# Mutating a minibinder against Methanomicrobiales UspA

The target is UspA from Methanomicrobiales.

Target sequence: MSGTMLVAVDGSPEGYNALIWVLEHIKEEGRACALYVISPAKYAAIDGAAGYEGISTLHEIREKLVHDEKEQVINRIKELAHDRNVDIEIIVRTGDPRSEILQTAEEVGADLIAVGSTGKGLGARILLGSVSTYILTHAKVTTVVVR

Starting binder: MISEEDKEFIDEVIGAIVESLRKNGEPKEFLLILPDKEGLPEFVDEVMKKYNEEYDLEENPEAGLYIVKQKNQ

Here is the predicted structure of the unmutated complex.
Amino acid sequence: MSGTMLVAVDGSPEGYNALIWVLEHIKEEGRACALYVISPAKYAAIDGAAGYEGISTLHEIREKLVHDEKEQVINRIKELAHDRNVDIEIIVRTGDPRSEILQTAEEVGADLIAVGSTGKGLGARILLGSVSTYILTHAKVTTVVVR
Amino acid sequence: MISEEDKEFIDEVIGAIVESLRKNGEPKEFLLILPDKEGLPEFVDEVMKKYNEEYDLEENPEAGLYIVKQKNQ
Repeated sequence: MSGTMLVAVDGSPEGYNALIWVLEHIKEEGRACALYVISPAKYAAIDGAAGYEGISTLHEIREKLVHDEKEQVINRIKELAHDRNVDIEIIVRTGDPRSEILQTAEEVGADLIAVGSTGKGLGARILLGSVSTYILTHAKVTTVVVR
Repeated sequence: MISEEDKEFIDEVIGAIVESLRKNGEPKEFLLILPDKEGLPEFVDEVMKKYNEEYDLEENPEAGLYIVKQKNQ
């Protein structure tokens, strides 16, 4: 594929499967962008556990957890791209993954969005995660959900 | 109305999906979500005819959603 590909990577196996699919099918003239979104809601429960004197320590713990998870995801993206000889741009955003994915797609001029899904089997109904469902109803760009 | 560039790109995307499914592993299925463009569902249907002997295609063109997976053979 020869366009700008944006893949959302969230640290899940399905997100890495979507990244691998993009890396294996992008052409030399193509542009690959990986987006990792730091979601404040993911870490909100840590803040609620604090006692009065524990608040400053919990900020430090939260900051370390955010940093460590970000570094793990970024390093894995770099490994997967290096193994396949693909130059990849890594974009990190903070916010709601649903809106950040679509906004970043517009900003980079994405021709395709790739995401993973943990949805159940395809039986009589299609089950999508909240990100994929939001993209289905709001995206103006071809989107591939890798399962 | 879709452009010839749009057609070429969609053909490349579908080809990449089919190539991945042929490799006998993960991923096992793909959802293709299309933007709302006149003529695009008809073009995707035409492209998928090349592969319908090997792949199941469940369609909801009104939602712009396609499910692509290998047939049980």

All structures and binding outcomes here are computational predictions, and none has been measured.

## E12P

Glu12, in the binder's first helix, rests on target Met1, hydrogen-bonds to the Ser2 backbone and forms a salt bridge with Lys27. Checked in silico, E12P looks like a binder upgrade and becomes the parent sequence.

Pro12 only grazes Met1. Binder Phe9 and Leu34 pick up target Thr142 as Pro35 loses it, so a small shift in seating may outweigh the lost polar contacts.

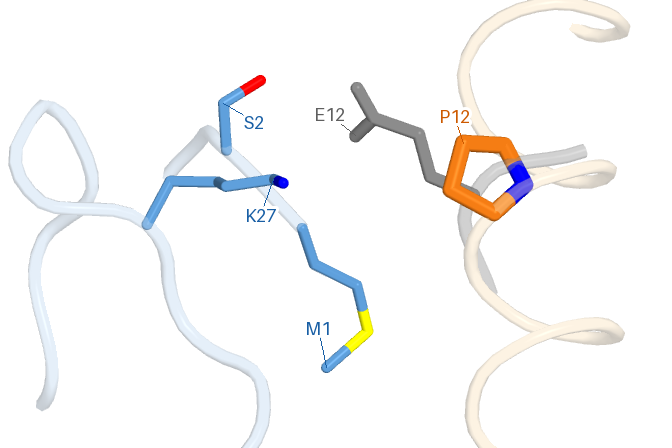
E12P beside target Met1, Ser2 and Lys27, with the old side chain gray, the new one orange and target residues blue. Here and below, any dashes link polar atoms that lie close in one sampled model; the text follows the consensus of the predictions, so the two can differ.

## F9L + L31M + L34M

Binder Phe9 lies against target Met5, Asp111, Leu112 and Thr142. On the binder's first strand, Leu31 touches target Leu128, Val145 and Arg147 and pairs backbones with Val145, while Leu34 meets Thr142. Against the target, this variant makes for a much worse predicted binder.

No reliable bound arrangement emerges, and the three mutations cannot be judged separately.

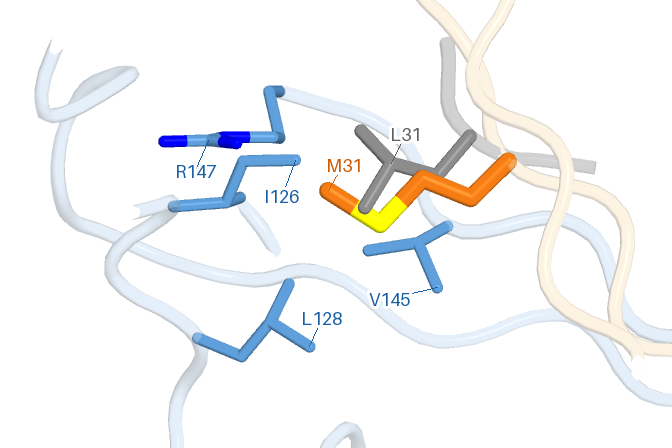
L31M overlaid on the parent pose, near target Ile126, Leu128, Val145 and Arg147.

## N60F

Asn60, on the binder's second strand, has no stable contact with the target. Introducing N60F raises predicted affinity, and the mutation is carried forward.

Phe60 makes no lasting contact either, so the interface does not explain the gain. An effect on the binder's own fold is possible.

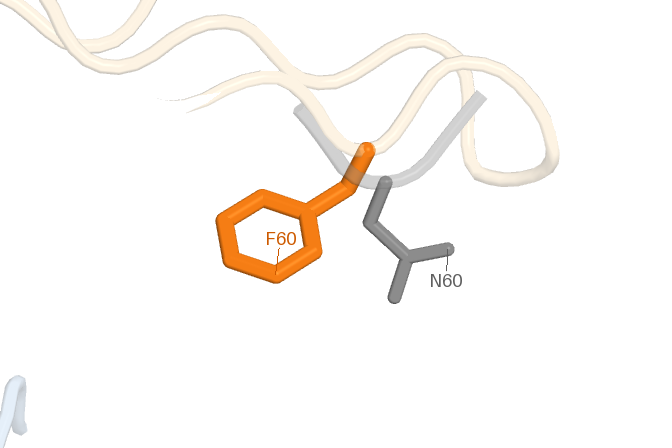
N60F, with no target residue close enough to draw.

## V13P + K28H + P35K

Binder Val13 sits against target Met1 and Leu112, Lys28 shares a backbone hydrogen bond with Arg147, and the loop residue Pro35 brushes Lys140, Val141 and Thr142. Engineered into the parent sequence, these mutations sharply loosen modelled binding.

The binder's placement becomes uncertain. A mid-helix proline could disrupt the fold, though this variant does not isolate it.

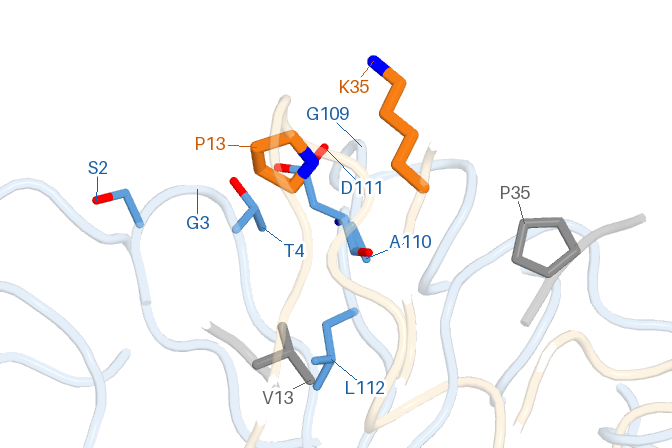
V13P and P35K overlaid on the parent pose, with target residues including Ser2, Asp111 and Leu112.

## F9D

Binder Phe9 covers target Met5, Asp111, Leu112 and Thr142. Flagging F9D: probably looser than the parent sequence.

Asp9 holds no steady contact, and binder Ala16 and Ile17 lose target Met1 and Trp21, respectively. A short carboxylate likely suits neither this largely nonpolar patch nor the negative charge of Asp111.

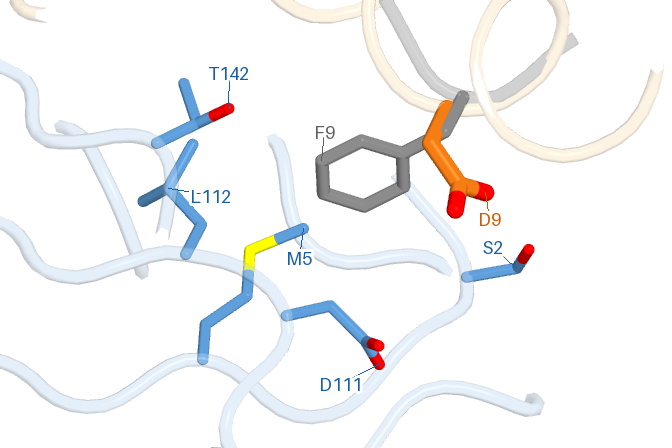
F9D with target Ser2, Met5, Asp111, Leu112 and Thr142.

## I17L

Ile17, in the binder's first helix, contacts target Trp21 and Val144. After I17L, predicted affinity is much lower.

Leu17 keeps both contacts, but binder Lys28 and Glu29 lose their backbone hydrogen bonds to target Arg147. The altered side-chain shape may shift the binder enough to fray the strand pairing.

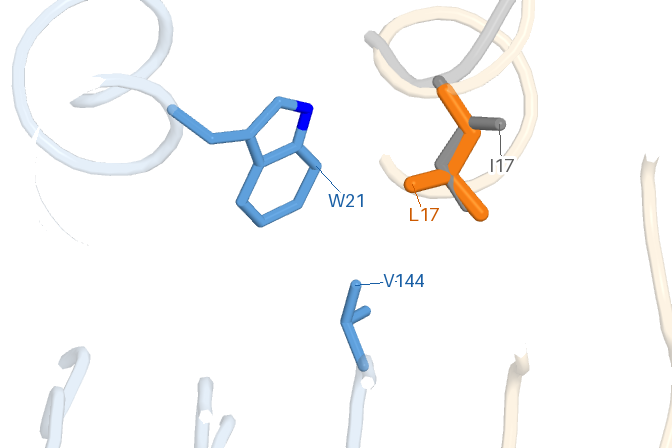
I17L beside target Trp21 and Val144.

## K69R

Lys69, on the binder's third strand, makes no persistent target contact. Checked in silico, K69R looks like a wash, and the parent sequence stands.

Arg69 just reaches target Ala124. Exchanging one positive side chain for another at the periphery probably changes little.

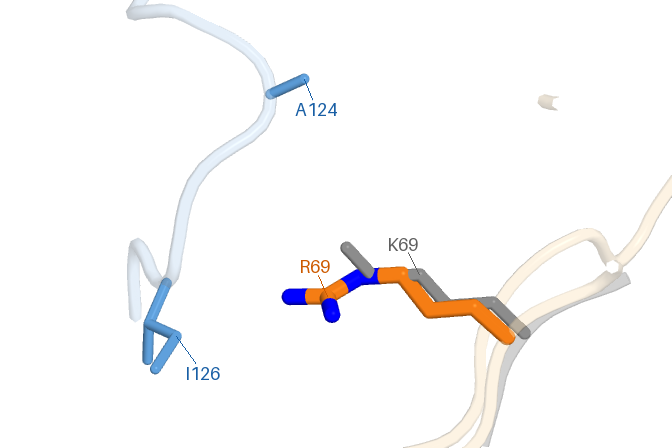
K69R near target Ala124 and Ile126.

## A16I + E29W + L31S

Binder Ala16 nestles against target Met1, Trp21 and His25. Glu29 engages target Arg147 through packing, a backbone hydrogen bond and a salt bridge, and Leu31 pairs with and rests on Val145. Against the target, the combination makes for a far worse predicted binder.

No dependable complex forms in the model. Crowding at position 16, the lost charge at 29 and the smaller side chain at 31 could each contribute.

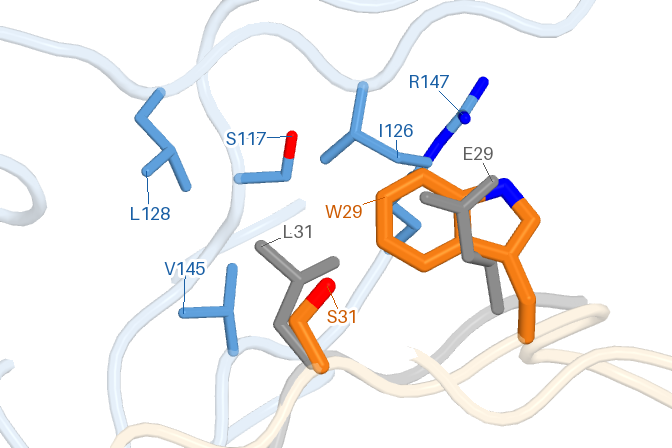
L31S and E29W with target residues including Leu128, Val145 and Arg147.

## E29L

Binder Glu29 holds target Arg147 by both backbone and side chain. Introducing E29L greatly lowers predicted affinity.

The binder no longer docks convincingly. Leucine offers the arginine neither an opposite charge nor a side-chain hydrogen bond, which suggests that this end of the strand needs a polar anchor.

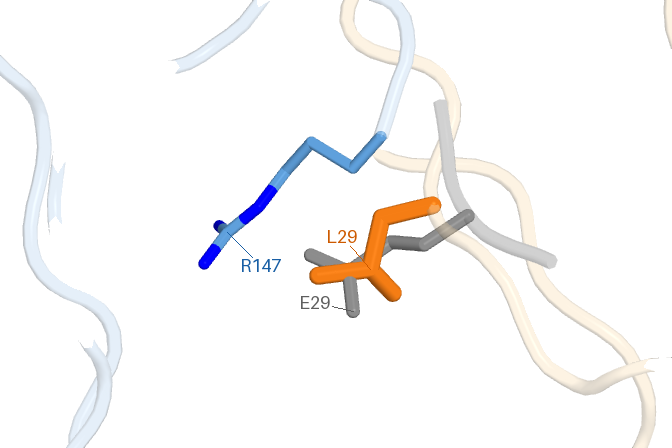
E29L overlaid on the parent pose, beside target Arg147.

## V13F

Binder Val13 fits against target Met1 and Leu112. Engineered into the parent sequence, V13F is expected to loosen binding severely.

The model finds no trustworthy placement. Both side chains are hydrophobic, so the likely problem is a ring too large for the space between helix and target.

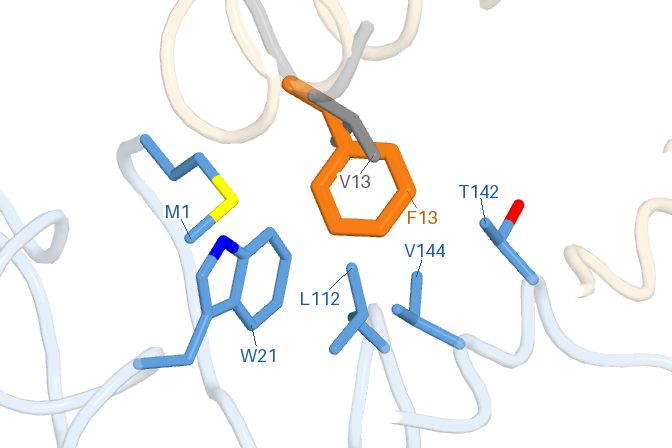
V13F overlaid on the parent pose, among target Met1, Trp21, Leu112, Thr142 and Val144.

## F9L + P12D + K69R

Binder Phe9 contacts target Met5, Asp111, Leu112 and Thr142, Pro12 skims Met1, and Lys69 has no steady partner. Flagging this combination: probably tighter than the parent sequence, which it replaces.

Leu9 keeps only Asp111, Asp12 rests on Met1 and forms a salt bridge with target Lys27, and Arg69 finds no stable partner. Binder Pro35 settles onto target Lys140 and Val141, while Ala16, Ile17 and Ile33 each lose some packing.

The salt bridge may help, but Glu12 had one too and fared worse than proline. K69R alone was neutral, and neither of the other mutations is isolated, so the gain belongs to the set.

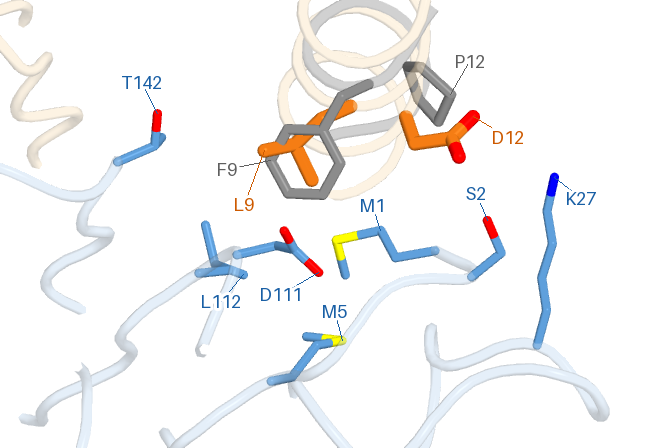
F9L and P12D with target residues including Met1, Lys27, Asp111 and Leu112.

## L31E + L32M + P35S

Binder Leu31 contacts target Leu128 and Val145, pairing backbones with the latter. Leu32 lightly touches target Thr142, Thr143 and Val144, and Pro35 lies on Lys140, Val141 and Thr142. After these mutations, computed affinity is far lower.

The bound position is unresolved. Placing a charge against nonpolar Leu128 and Val145 is a plausible cost, but the other changes may matter too.

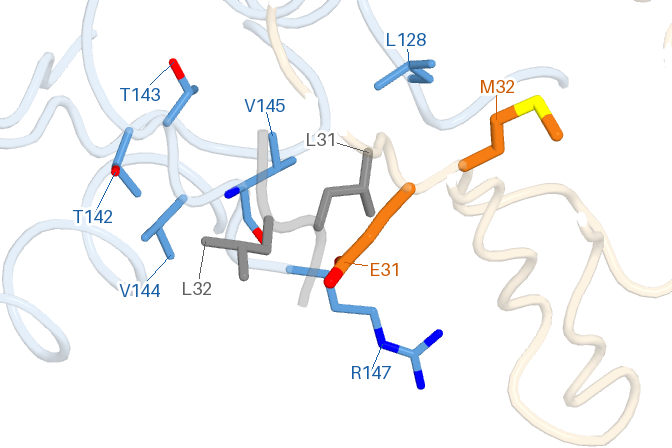
L31E and L32M with target residues including Leu128, Val144 and Val145.

## P35I

Binder Pro35 sits on the target loop of Lys140, Val141 and Thr142. Checked in silico, P35I looks like a major binder downgrade.

No credible docking remains. Isoleucine is also nonpolar, so proline's compact ring or its restraint on the backbone is probably what counts.

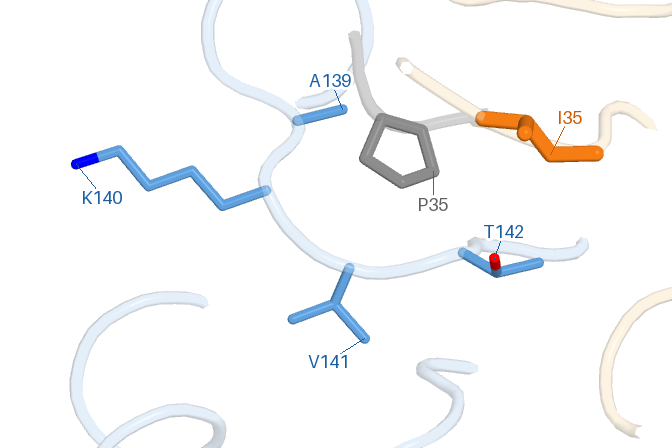
P35I overlaid on the parent pose, near target Ala139, Lys140, Val141 and Thr142.

## E29Y

Binder Glu29 makes a salt bridge, a backbone hydrogen bond and packing contacts with target Arg147. Against the target, E29Y makes for a worse predicted binder.

Tyr29 touches target Ile126 and Arg147 and hydrogen-bonds to the arginine, but the salt bridge and the backbone bonds from binder positions 28 and 29 disappear. Binder Pro27 and Phe30 lose target Val146 and Val144, respectively, while Leu34 gains Thr142. Keeping a polar contact may be why tyrosine costs less than leucine did.

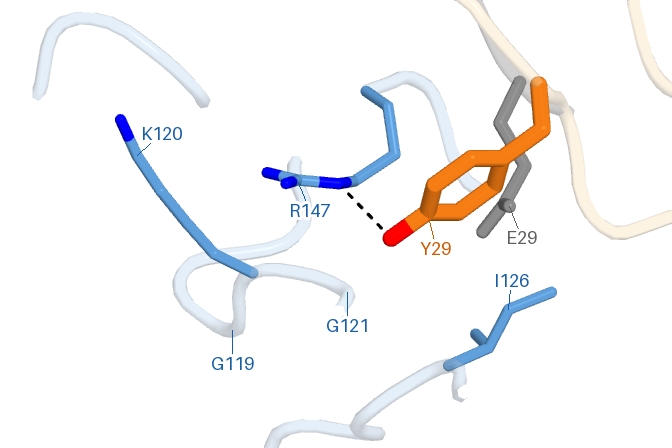
E29Y with target residues including Ile126 and Arg147.

## I17V

In the current parent sequence, binder Ile17 only brushes target Trp21. Introducing I17V lowers predicted affinity.

Val17 brushes Trp21 too, and the changes lie elsewhere. Binder Asp12 loses its salt bridge, Val13 loses target Leu112 and Pro35 loses Lys140, although Leu31, Leu32 and Leu34 gain packing. Together with I17L, this suggests that isoleucine's shape helps seat helix and strand together.

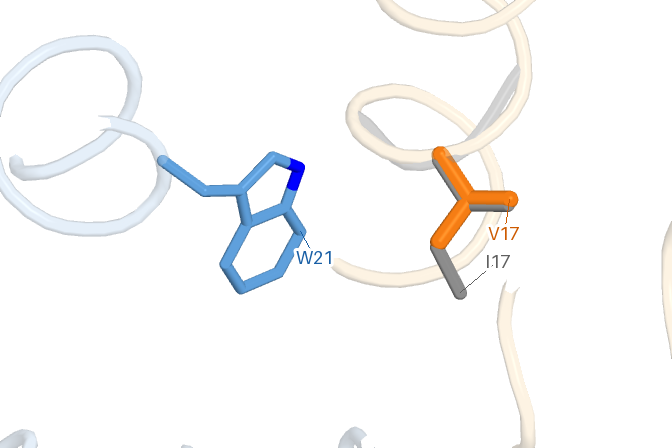
I17V beside target Trp21.

## P27D + L32H + P35Y

Binder Pro27 rests on target Val146, Leu32 grazes Thr142, Thr143 and Val144, and Pro35 contacts Lys140, Val141 and Thr142. Engineered into the parent sequence, these mutations drastically loosen predicted binding.

The model cannot place the binder with confidence. Losing Pro35 might suffice, given P35I, but the separate effects are unknown.

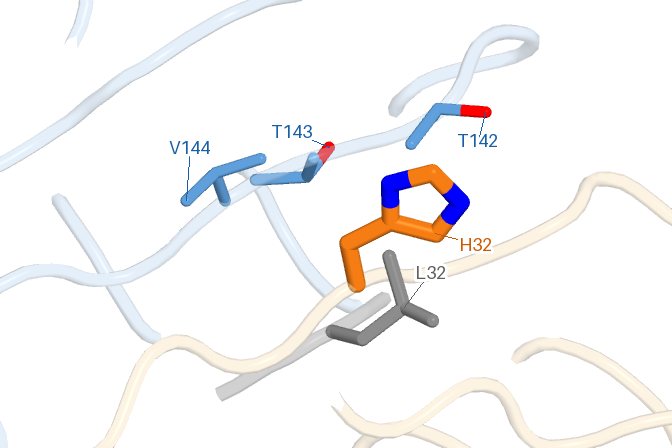
L32H near target Thr142, Thr143 and Val144.

## Final design and target preferences

The best design is the F9L + P12D + K69R variant. Relative to the start it carries F9L + E12D + N60F + K69R, and it is predicted to bind far better, with a confidently modelled interface.

Final sequence: MISEEDKELIDDVIGAIVESLRKNGEPKEFLLILPDKEGLPEFVDEVMKKYNEEYDLEEFPEAGLYIVRQKNQ

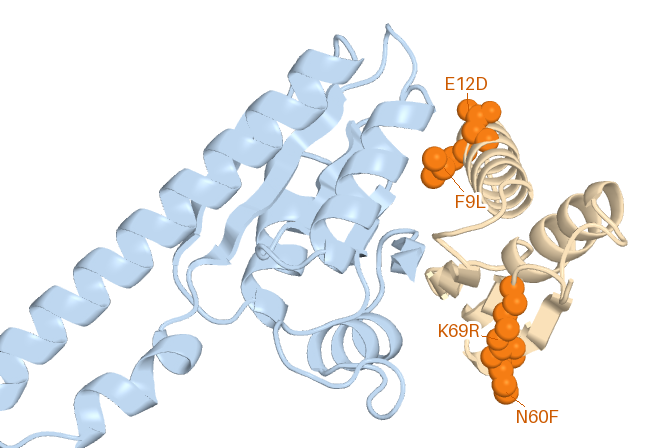
The final complex, with the target pale blue, the binder pale orange and side chains that differ from the start as orange spheres.

The predictions favor a binder strand that pairs along the target's last strand, with backbone hydrogen bonds from Lys28 and Glu29 to target Arg147, Leu31 to Val145 and Ile33 to Thr143. Glutamate is preferred at position 29, opposite the arginine, and proline at 35, against target Lys140 to Thr142. Binder Pro27, Phe30, Leu31 and Ile33 supply nonpolar packing, though none was tested alone.

On the helix, the models favor compact valine at 13 against target Met1 and Leu112, isoleucine at 17, and a nonpolar residue at 9. Binder Ala16 lies against target Trp21 and His25, with hydrogen bonds from Ser20 to Trp21 and Glu19 to His25. Position 12 accepts proline or, in the final combination, aspartate facing target Lys27. Phenylalanine at 60 is favored for reasons the contacts do not reveal.

The predictions argue against aspartate at 9, aromatic bulk at 13, even conservative swaps at 17, removing the charge at 29 and replacing Pro35.